# Nanobody design against an Actinomycetota cupin domain-containing protein

Target: MNVDDVIEMLGLEPLPQEGGMWTQTWRDERSSAIYFVMRPGDFSALHRLPGPELWHHYAGAAVEMLLLAPDGTVSRPVLGDDLARGQRPMVAVPAGVWMAATTTGDWSLTGATLAPAYQDDDLDMGDPDELTEAYPEAAADIARFTRGPA

Starting nanobody (both chains numbered sequentially): QVQLQESGGGLVQAGGSLRLSCAASGNTLSIDSMGWYRQAPGKERELVASIGYGGRTKYADSVKGRFTISRDNAKNTVYLQMNSLKPEDTAVYYCAAGDAGAMRFFGGGAEKYAYWGQGTQVTVSS

Here is the predicted structure of the unmutated complex.
Amino acid sequence: MNVDDVIEMLGLEPLPQEGGMWTQTWRDERSSAIYFVMRPGDFSALHRLPGPELWHHYAGAAVEMLLLAPDGTVSRPVLGDDLARGQRPMVAVPAGVWMAATTTGDWSLTGATLAPAYQDDDLDMGDPDELTEAYPEAAADIARFTRGPA
Amino acid sequence: QVQLQESGGGLVQAGGSLRLSCAASGNTLSIDSMGWYRQAPGKERELVASIGYGGRTKYADSVKGRFTISRDNAKNTVYLQMNSLKPEDTAVYYCAAGDAGAMRFFGGGAEKYAYWGQGTQVTVSS
Repeated sequence: MNVDDVIEMLGLEPLPQEGGMWTQTWRDERSSAIYFVMRPGDFSALHRLPGPELWHHYAGAAVEMLLLAPDGTVSRPVLGDDLARGQRPMVAVPAGVWMAATTTGDWSLTGATLAPAYQDDDLDMGDPDELTEAYPEAAADIARFTRGPA
Repeated sequence: QVQLQESGGGLVQAGGSLRLSCAASGNTLSIDSMGWYRQAPGKERELVASIGYGGRTKYADSVKGRFTISRDNAKNTVYLQMNSLKPEDTAVYYCAAGDAGAMRFFGGGAEKYAYWGQGTQVTVSS
């Protein structure tokens, strides 16, 4: 099964700007969930939320993640199914942790679950200059996982 | 794809009331925020009111206390109750909806609202 079949069968739509295919599959006041497909060049930009975001790997290549914790810790978990190599099929990102993700291959099908449900007003997008100052070890990854000023 | 259809505009005397409605159809699970903008002749489009999926509201200063935004998530419909209307409220009123994906993955880019209705005229006579 190729990625075009996945996109069609799951009813995924392009993000309004270039970079990935998605759909929200569940939404109520308690939780929300999405499918998210990434191909080379697509990424989830650095962001944080006031609640946890649970990432799920469903198919395709593993997903590399960047996590920037409030205590200054930088980690790079891999979302995927190769347990022997330390990959995990679910990664829980705690509240207040900056997170980003991208595929390591031709495509990845992921999900993300939020409790409480996603709201635009809760989203804090990372500013590359502020994050680079706070996490200088991760400067190259921060540049890679941020978009310029709107 | 999301389509927005406004209704409820018209002509009303100053001091009167109107209720605008905006129904969303299509992929409505992709919507988080909805709102109303207005544009008077020769002026830029301005925010009137917005409401998030969870009910959090924002209002322009010029309409606070007179206008109330609400939404019915089961019907994917947003409403604007406009009371104590003034001639200055005369404008085309546009329903707008934000794409949760654009906000979530791009921070909304340069445009918070990705979907717009065709507009409904509100005319307040003195």

All structures and binding outcomes here are computed predictions, not measurements.

1. The first mutant carried D99L, F106L and G108A in the nanobody's CDR3. Asp99 had touched target Pro16, Phe106 lay against Leu15, Gln17, Glu18 and Arg147, and Gly108 grazed Gln17. It ranked far better than the start and became the reference. Leu99 added target Trp22, Leu106 kept Leu15 and Gln17, and Ala108 reached Met125. The added nonpolar contact may have helped, though no change was isolated.

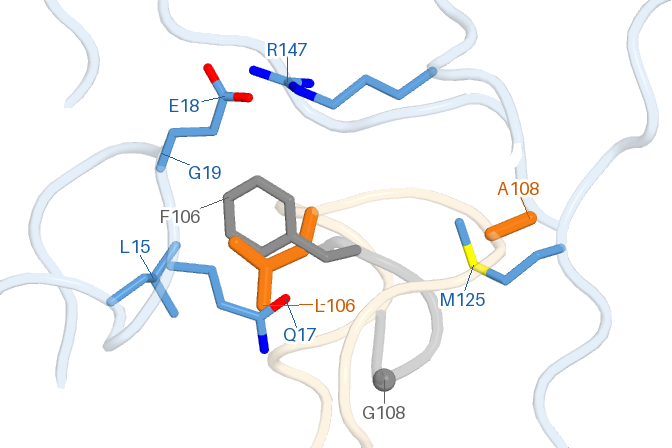
F106L and G108A near target Leu15, Gln17, Met125 and Arg147, with old side chains gray, new ones orange and target residues blue. Each close-up shows one of several predicted models, with close polar atoms joined by dashes; the discussion ignores those that don't recur across predictions.

2. Y53L in CDR2 came with A100P and Y115R in CDR3. Tyr53 had rested on target Arg27 and Ala100 on Tyr118, while Tyr115 brushed Pro16. The predicted loss was large. No reliable binding mode emerged, leaving the cause open, though proline could have distorted the loop.

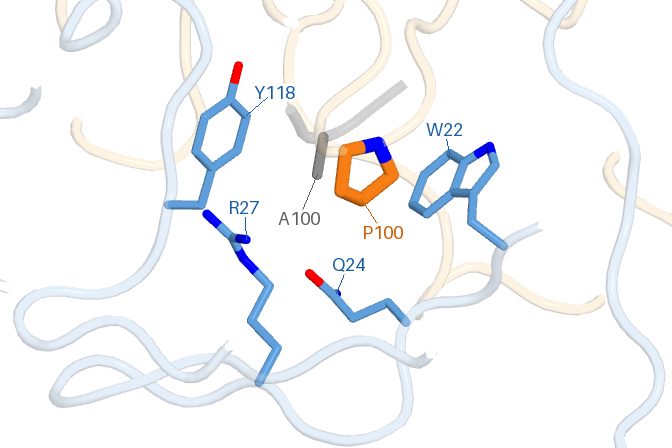
A100P near target Trp22, Gln24, Arg27 and Tyr118.

3. A100L and K112R altered CDR3 residues that touched target Tyr118 and Asp120, respectively. This mutant ranked far worse and could not be placed with confidence. Since arginine preserves the charge at 112, crowding by Leu100 seemed the likelier explanation.

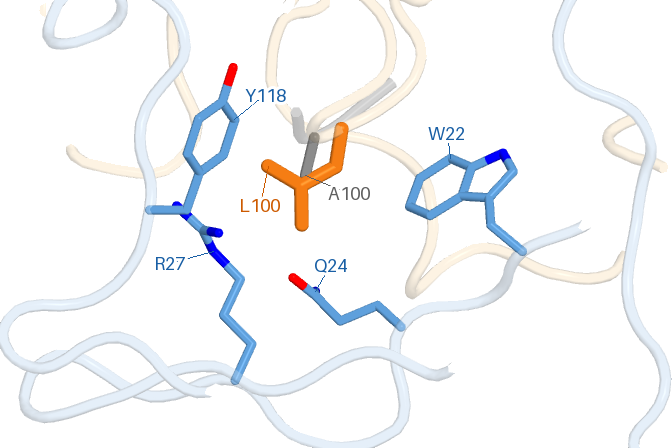
A100L near target Trp22, Gln24, Arg27 and Tyr118.

4. R104W was paired with K112L. Arg104 had formed a salt bridge with target Glu53, touched His47 and Leu123, and hydrogen-bonded through its backbone to Ser44 and Ala45; Lys112 touched Asp120. The pair was predicted to diminish binding sharply. The pose was uncertain, but removing positive charges beside acidic target residues was a plausible cause.

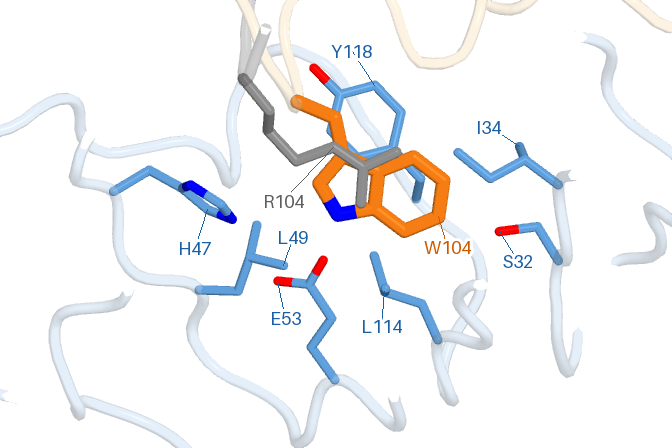
R104W near target Ile34, His47, Glu53 and Tyr118.

5. R56K in CDR2 accompanied L106G. Arg56 had made a salt bridge with target Asp121, and Leu106 touched Leu15 and Gln17. The mutant ranked better and became the reference. Lys56 still touched Asp121 without the bridge, while the Gly106 backbone hydrogen-bonded to Arg147 and the nanobody's Ala100 gained target Trp22. Glycine's flexibility may have let CDR3 settle more closely.

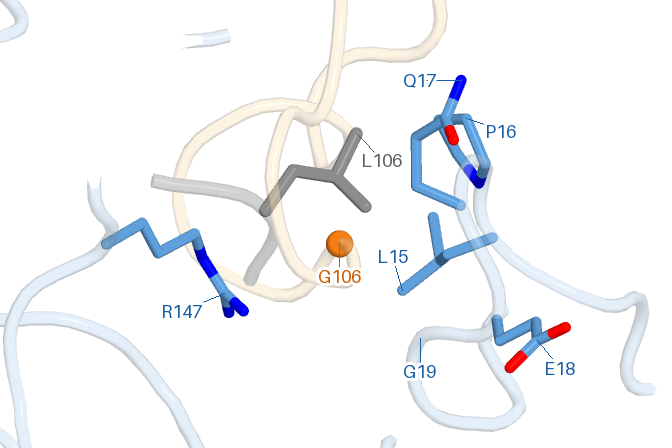
L106G near target Leu15, Gln17 and Arg147.

6. Next came S30Y in CDR1, A100V and R104K. Ser30 had touched target Trp22 and bonded to the Gln24 backbone, Ala100 sat against Trp22 and Tyr118, and Arg104 paired with Glu53. A large predicted loss followed, with no dependable pose. Extra bulk beside Trp22, or lysine's shorter reach toward Glu53, could account for it.

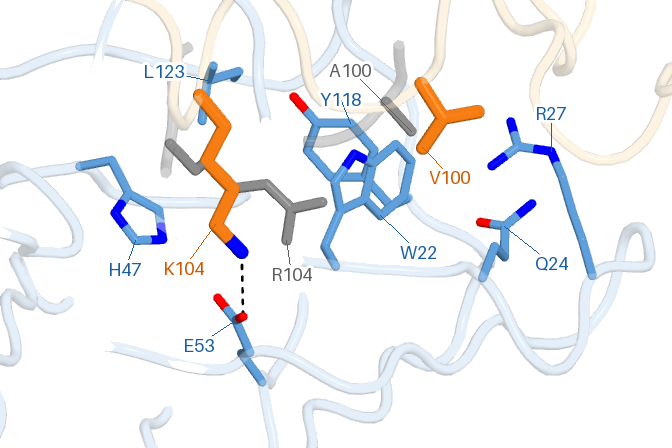
R104K and A100V near target Trp22, His47, Glu53 and Tyr118.

7. S33T in CDR1 was combined with Y53I. Ser33 had hydrogen-bonded to target Asp120 through backbone and side chain, and Tyr53 leaned on Arg27. The result was a predicted gain, making this the reference. Thr33 preserved the bonding, and Ile53 touched Gln119 as well as Arg27. Keeping the hydroxyl while adding branched side chains may have tightened the fit.

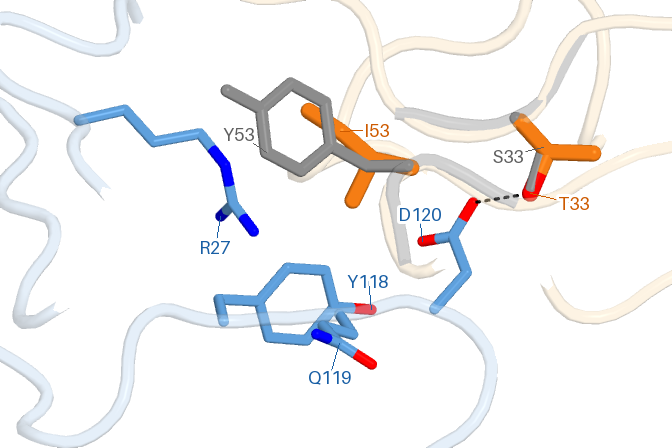
Y53I and S33T near target Arg27, Gln119 and Asp120.

8. G106R and G109P replaced CDR3 glycines, the first backbone-bonded to target Arg147, the second only skimming Gln17, Arg147 and Gly148. Together they were expected to hurt binding badly. Arg106 reached target Gly41 and Phe43 but sat near the like-charged Arg147, and Pro109 held no lasting contact. Repulsion or stiffening may have shifted the loop.

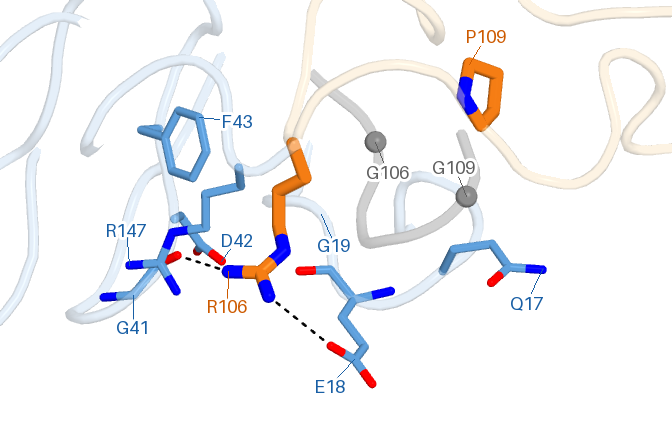
G106R and G109P near target Gly41, Phe43 and Arg147, with the old binder overlaid on the new pose.

9. L29M in CDR1 joined M103K and A110M in CDR3. Leu29 had touched target Thr25 and bonded to Gln24, Met103 lay on Leu123 and Met125 with a backbone bond to Arg147, and Ala110 grazed Gln17 and Arg147. The mutant ranked far worse. Met29 widened its contacts to Trp26, but Met110 found no steady partner, Lys103 lacked the Arg147 bond, and the nanobody's Phe105 lost its backbone bond to target Gly20. A charge against nonpolar Leu123 and Met125 may have been costly.

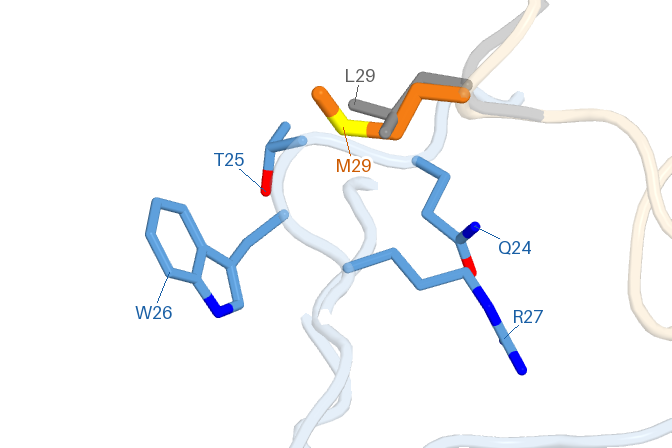
L29M near target Gln24, Thr25 and Trp26.

10. F105E and E111N were both in CDR3. Phe105 had nestled among target Leu15, Trp22, Ile34, Phe36, Ser44 and Trp55, and Glu111 touched Gln17. Predicted binding fell steeply. Glu105 retained only Leu15, Asn111 scarcely reached Gln17, and the nanobody's Thr33 lost its bonds to target Asp120. A carboxylate probably could not replace an aromatic ring in this hydrophobic pocket.

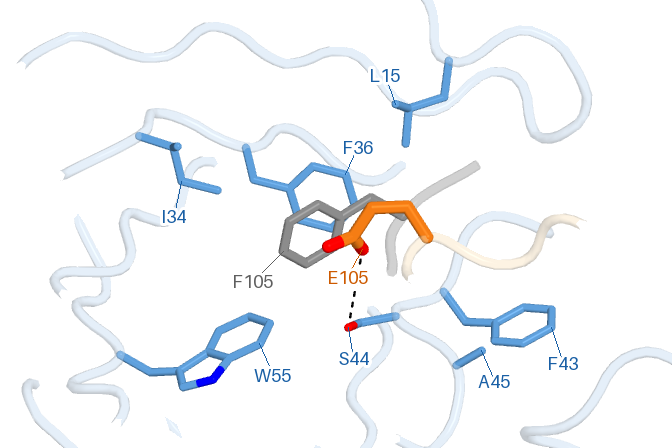
F105E near target Leu15, Ile34, Phe36 and Trp55.

11. A100L returned alongside G107R. Ala100 had touched target Trp22 and Tyr118, and the Gly107 backbone bonded to Pro16 and Arg147. This combination ranked far worse, without a trustworthy pose. Either larger side chain might have obstructed a close approach.

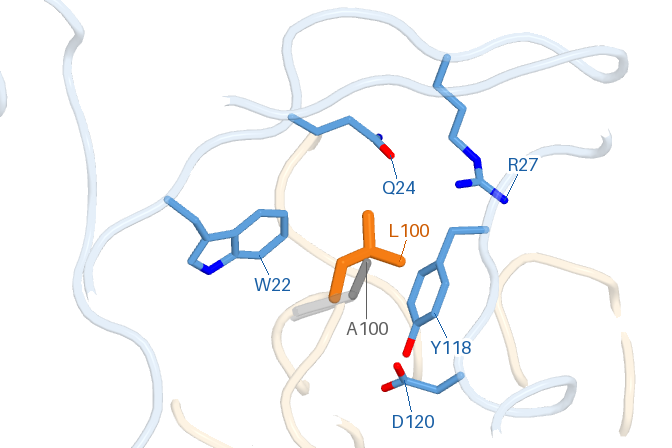
A100L near target Trp22, Tyr118 and Asp120.

12. G106R was tried with A114P, also in CDR3. Gly106 had bonded to target Arg147, and Ala114 lightly touched Pro16. The changes were predicted to diminish binding greatly. Arg106 turned toward target Gln17, Glu18 and Gly19, and Pro114 rested on Pro16. Both Arg106 mutants gave up the Arg147 bond, which may have mattered, although both also introduced a proline.

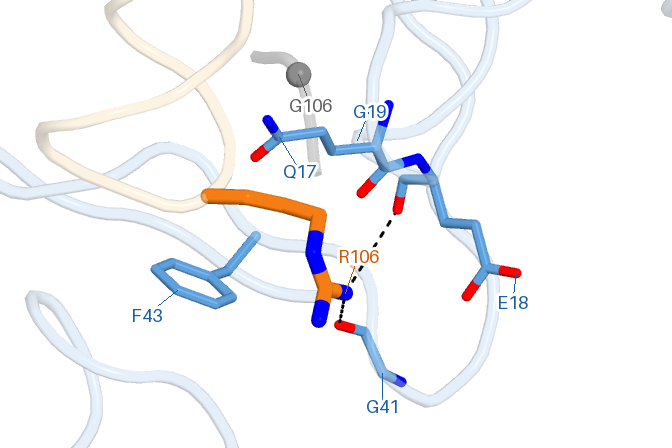
G106R near target Gln17, Glu18 and Gly19, with the old binder overlaid on the new pose.

13. L99D and G106F restored starting residues, together with A100V. Leu99 and Ala100 had touched target Trp22, Ala100 also met Tyr118, and Gly106 bonded to Arg147. The predicted loss was severe, and the pose unresolved. Because the start had accommodated Asp99 and Phe106, Val100 was a suspect, though the surrounding sequence had also changed.

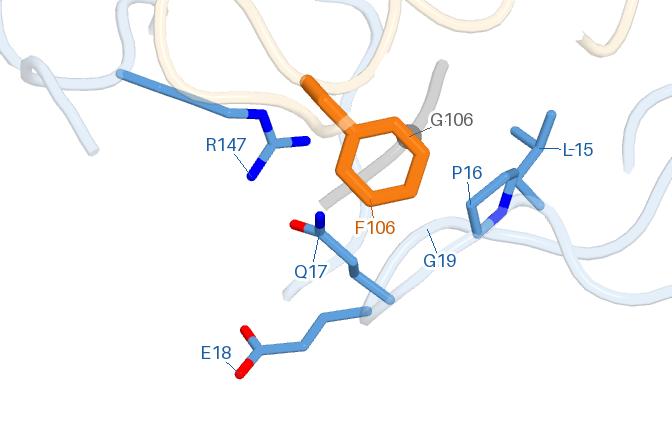
G106F near target Leu15, Gln17, Glu18 and Arg147.

14. G54D and K56Q altered CDR2, where Gly54 had grazed target Gln119 and Lys56 touched Asp121. The mutant ranked far worse. Gln56 kept its contact, while Asp54 met Gln119 but lay close to Asp121. Adding an acid and removing a base probably made this loop a poor match for the acidic patch.

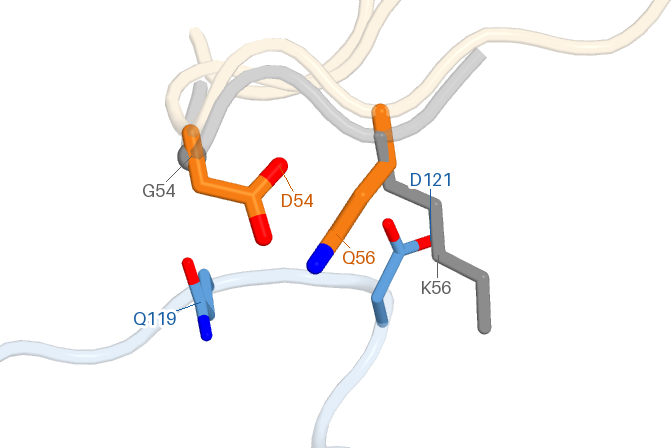
G54D and K56Q near target Gln119 and Asp121.

15. A100Q came with G109D. Ala100 had sat against target Trp22 and Tyr118, and Gly109 skimmed Gln17, Arg147 and Gly148. These were expected to hurt binding considerably. Gln100 kept both aromatic contacts and bonded to Gln24, but Asp109 had no stable partner, and the nanobody's Gln1 and Thr33 lost backbone bonds to target Glu13 and Asp120. Fitting glutamine may have displaced the binder.

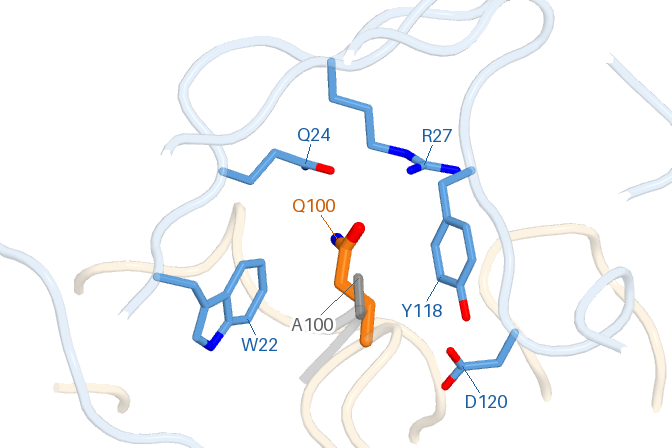
A100Q near target Trp22, Gln24 and Tyr118.

16. G101L and M103V changed CDR3, where Gly101 had brushed target Leu15 and Trp22, and Met103 touched Leu123 and Met125 and bonded to Arg147. The outcome was a large predicted loss. Leu101 engaged Leu15, Trp22, Tyr118 and Asp120, but Val103 touched only Asp120, and the nanobody's Thr33 lost its bonds to that residue. The new contacts apparently did not repay those surrendered.

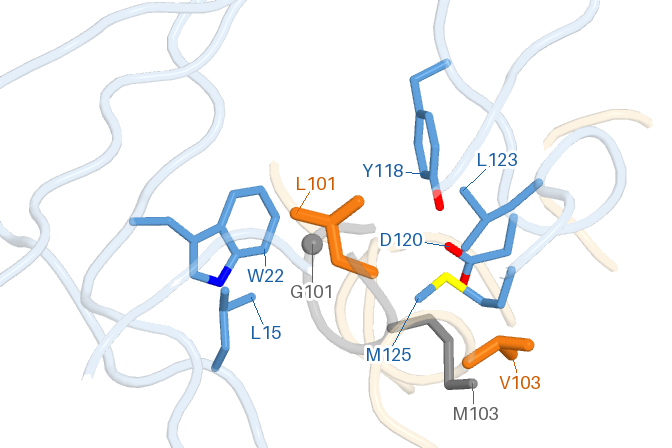
G101L and M103V near target Trp22, Tyr118, Asp120, Leu123 and Met125.

Mutant 7 was the best design overall. It carried S33T, Y53I, R56K, D99L, F106G and G108A, ranked far better than the start, and had a confidently predicted interface.

Final nanobody: QVQLQESGGGLVQAGGSLRLSCAASGNTLSIDTMGWYRQAPGKERELVASIGIGGKTKYADSVKGRFTISRDNAKNTVYLQMNSLKPEDTAVYYCAAGLAGAMRFGGAGAEKYAYWGQGTQVTVSS

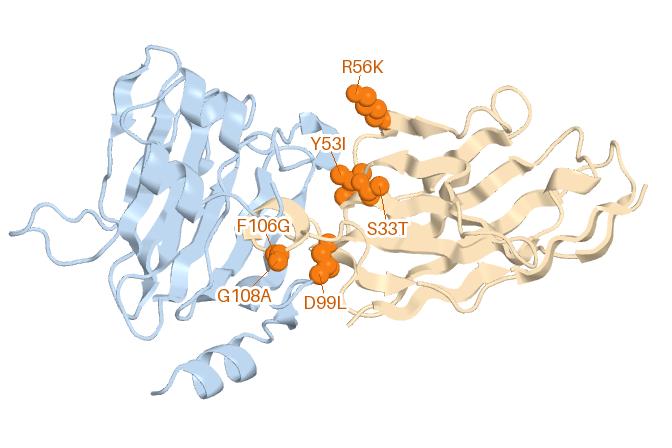
The final complex, with the target pale blue, the binder pale orange and side chains differing from the start as orange spheres.

The predictions favored a CDR3 anchored by aromatic Phe105 in the target's hydrophobic pocket and Arg104 paired with target Glu53. Around these, they favored nonpolar Leu99 against target Trp22, Met103 against Leu123 and Met125, small residues at 100 and 101, and glycines at 106 and 107 for backbone bonds to Arg147. CDR1 and CDR2 supplied a hydroxyl at 33 for target Asp120, a branched nonpolar residue at 53 for Arg27 and Gln119, and a base at 56 near Asp121.

The predictions argued against enlarging Ala100, putting prolines in CDR3, placing charges at 103, 105 or 106, and adding an acid near target Asp121. Every mutant combined changes, so these preferences remain inferences about individual positions.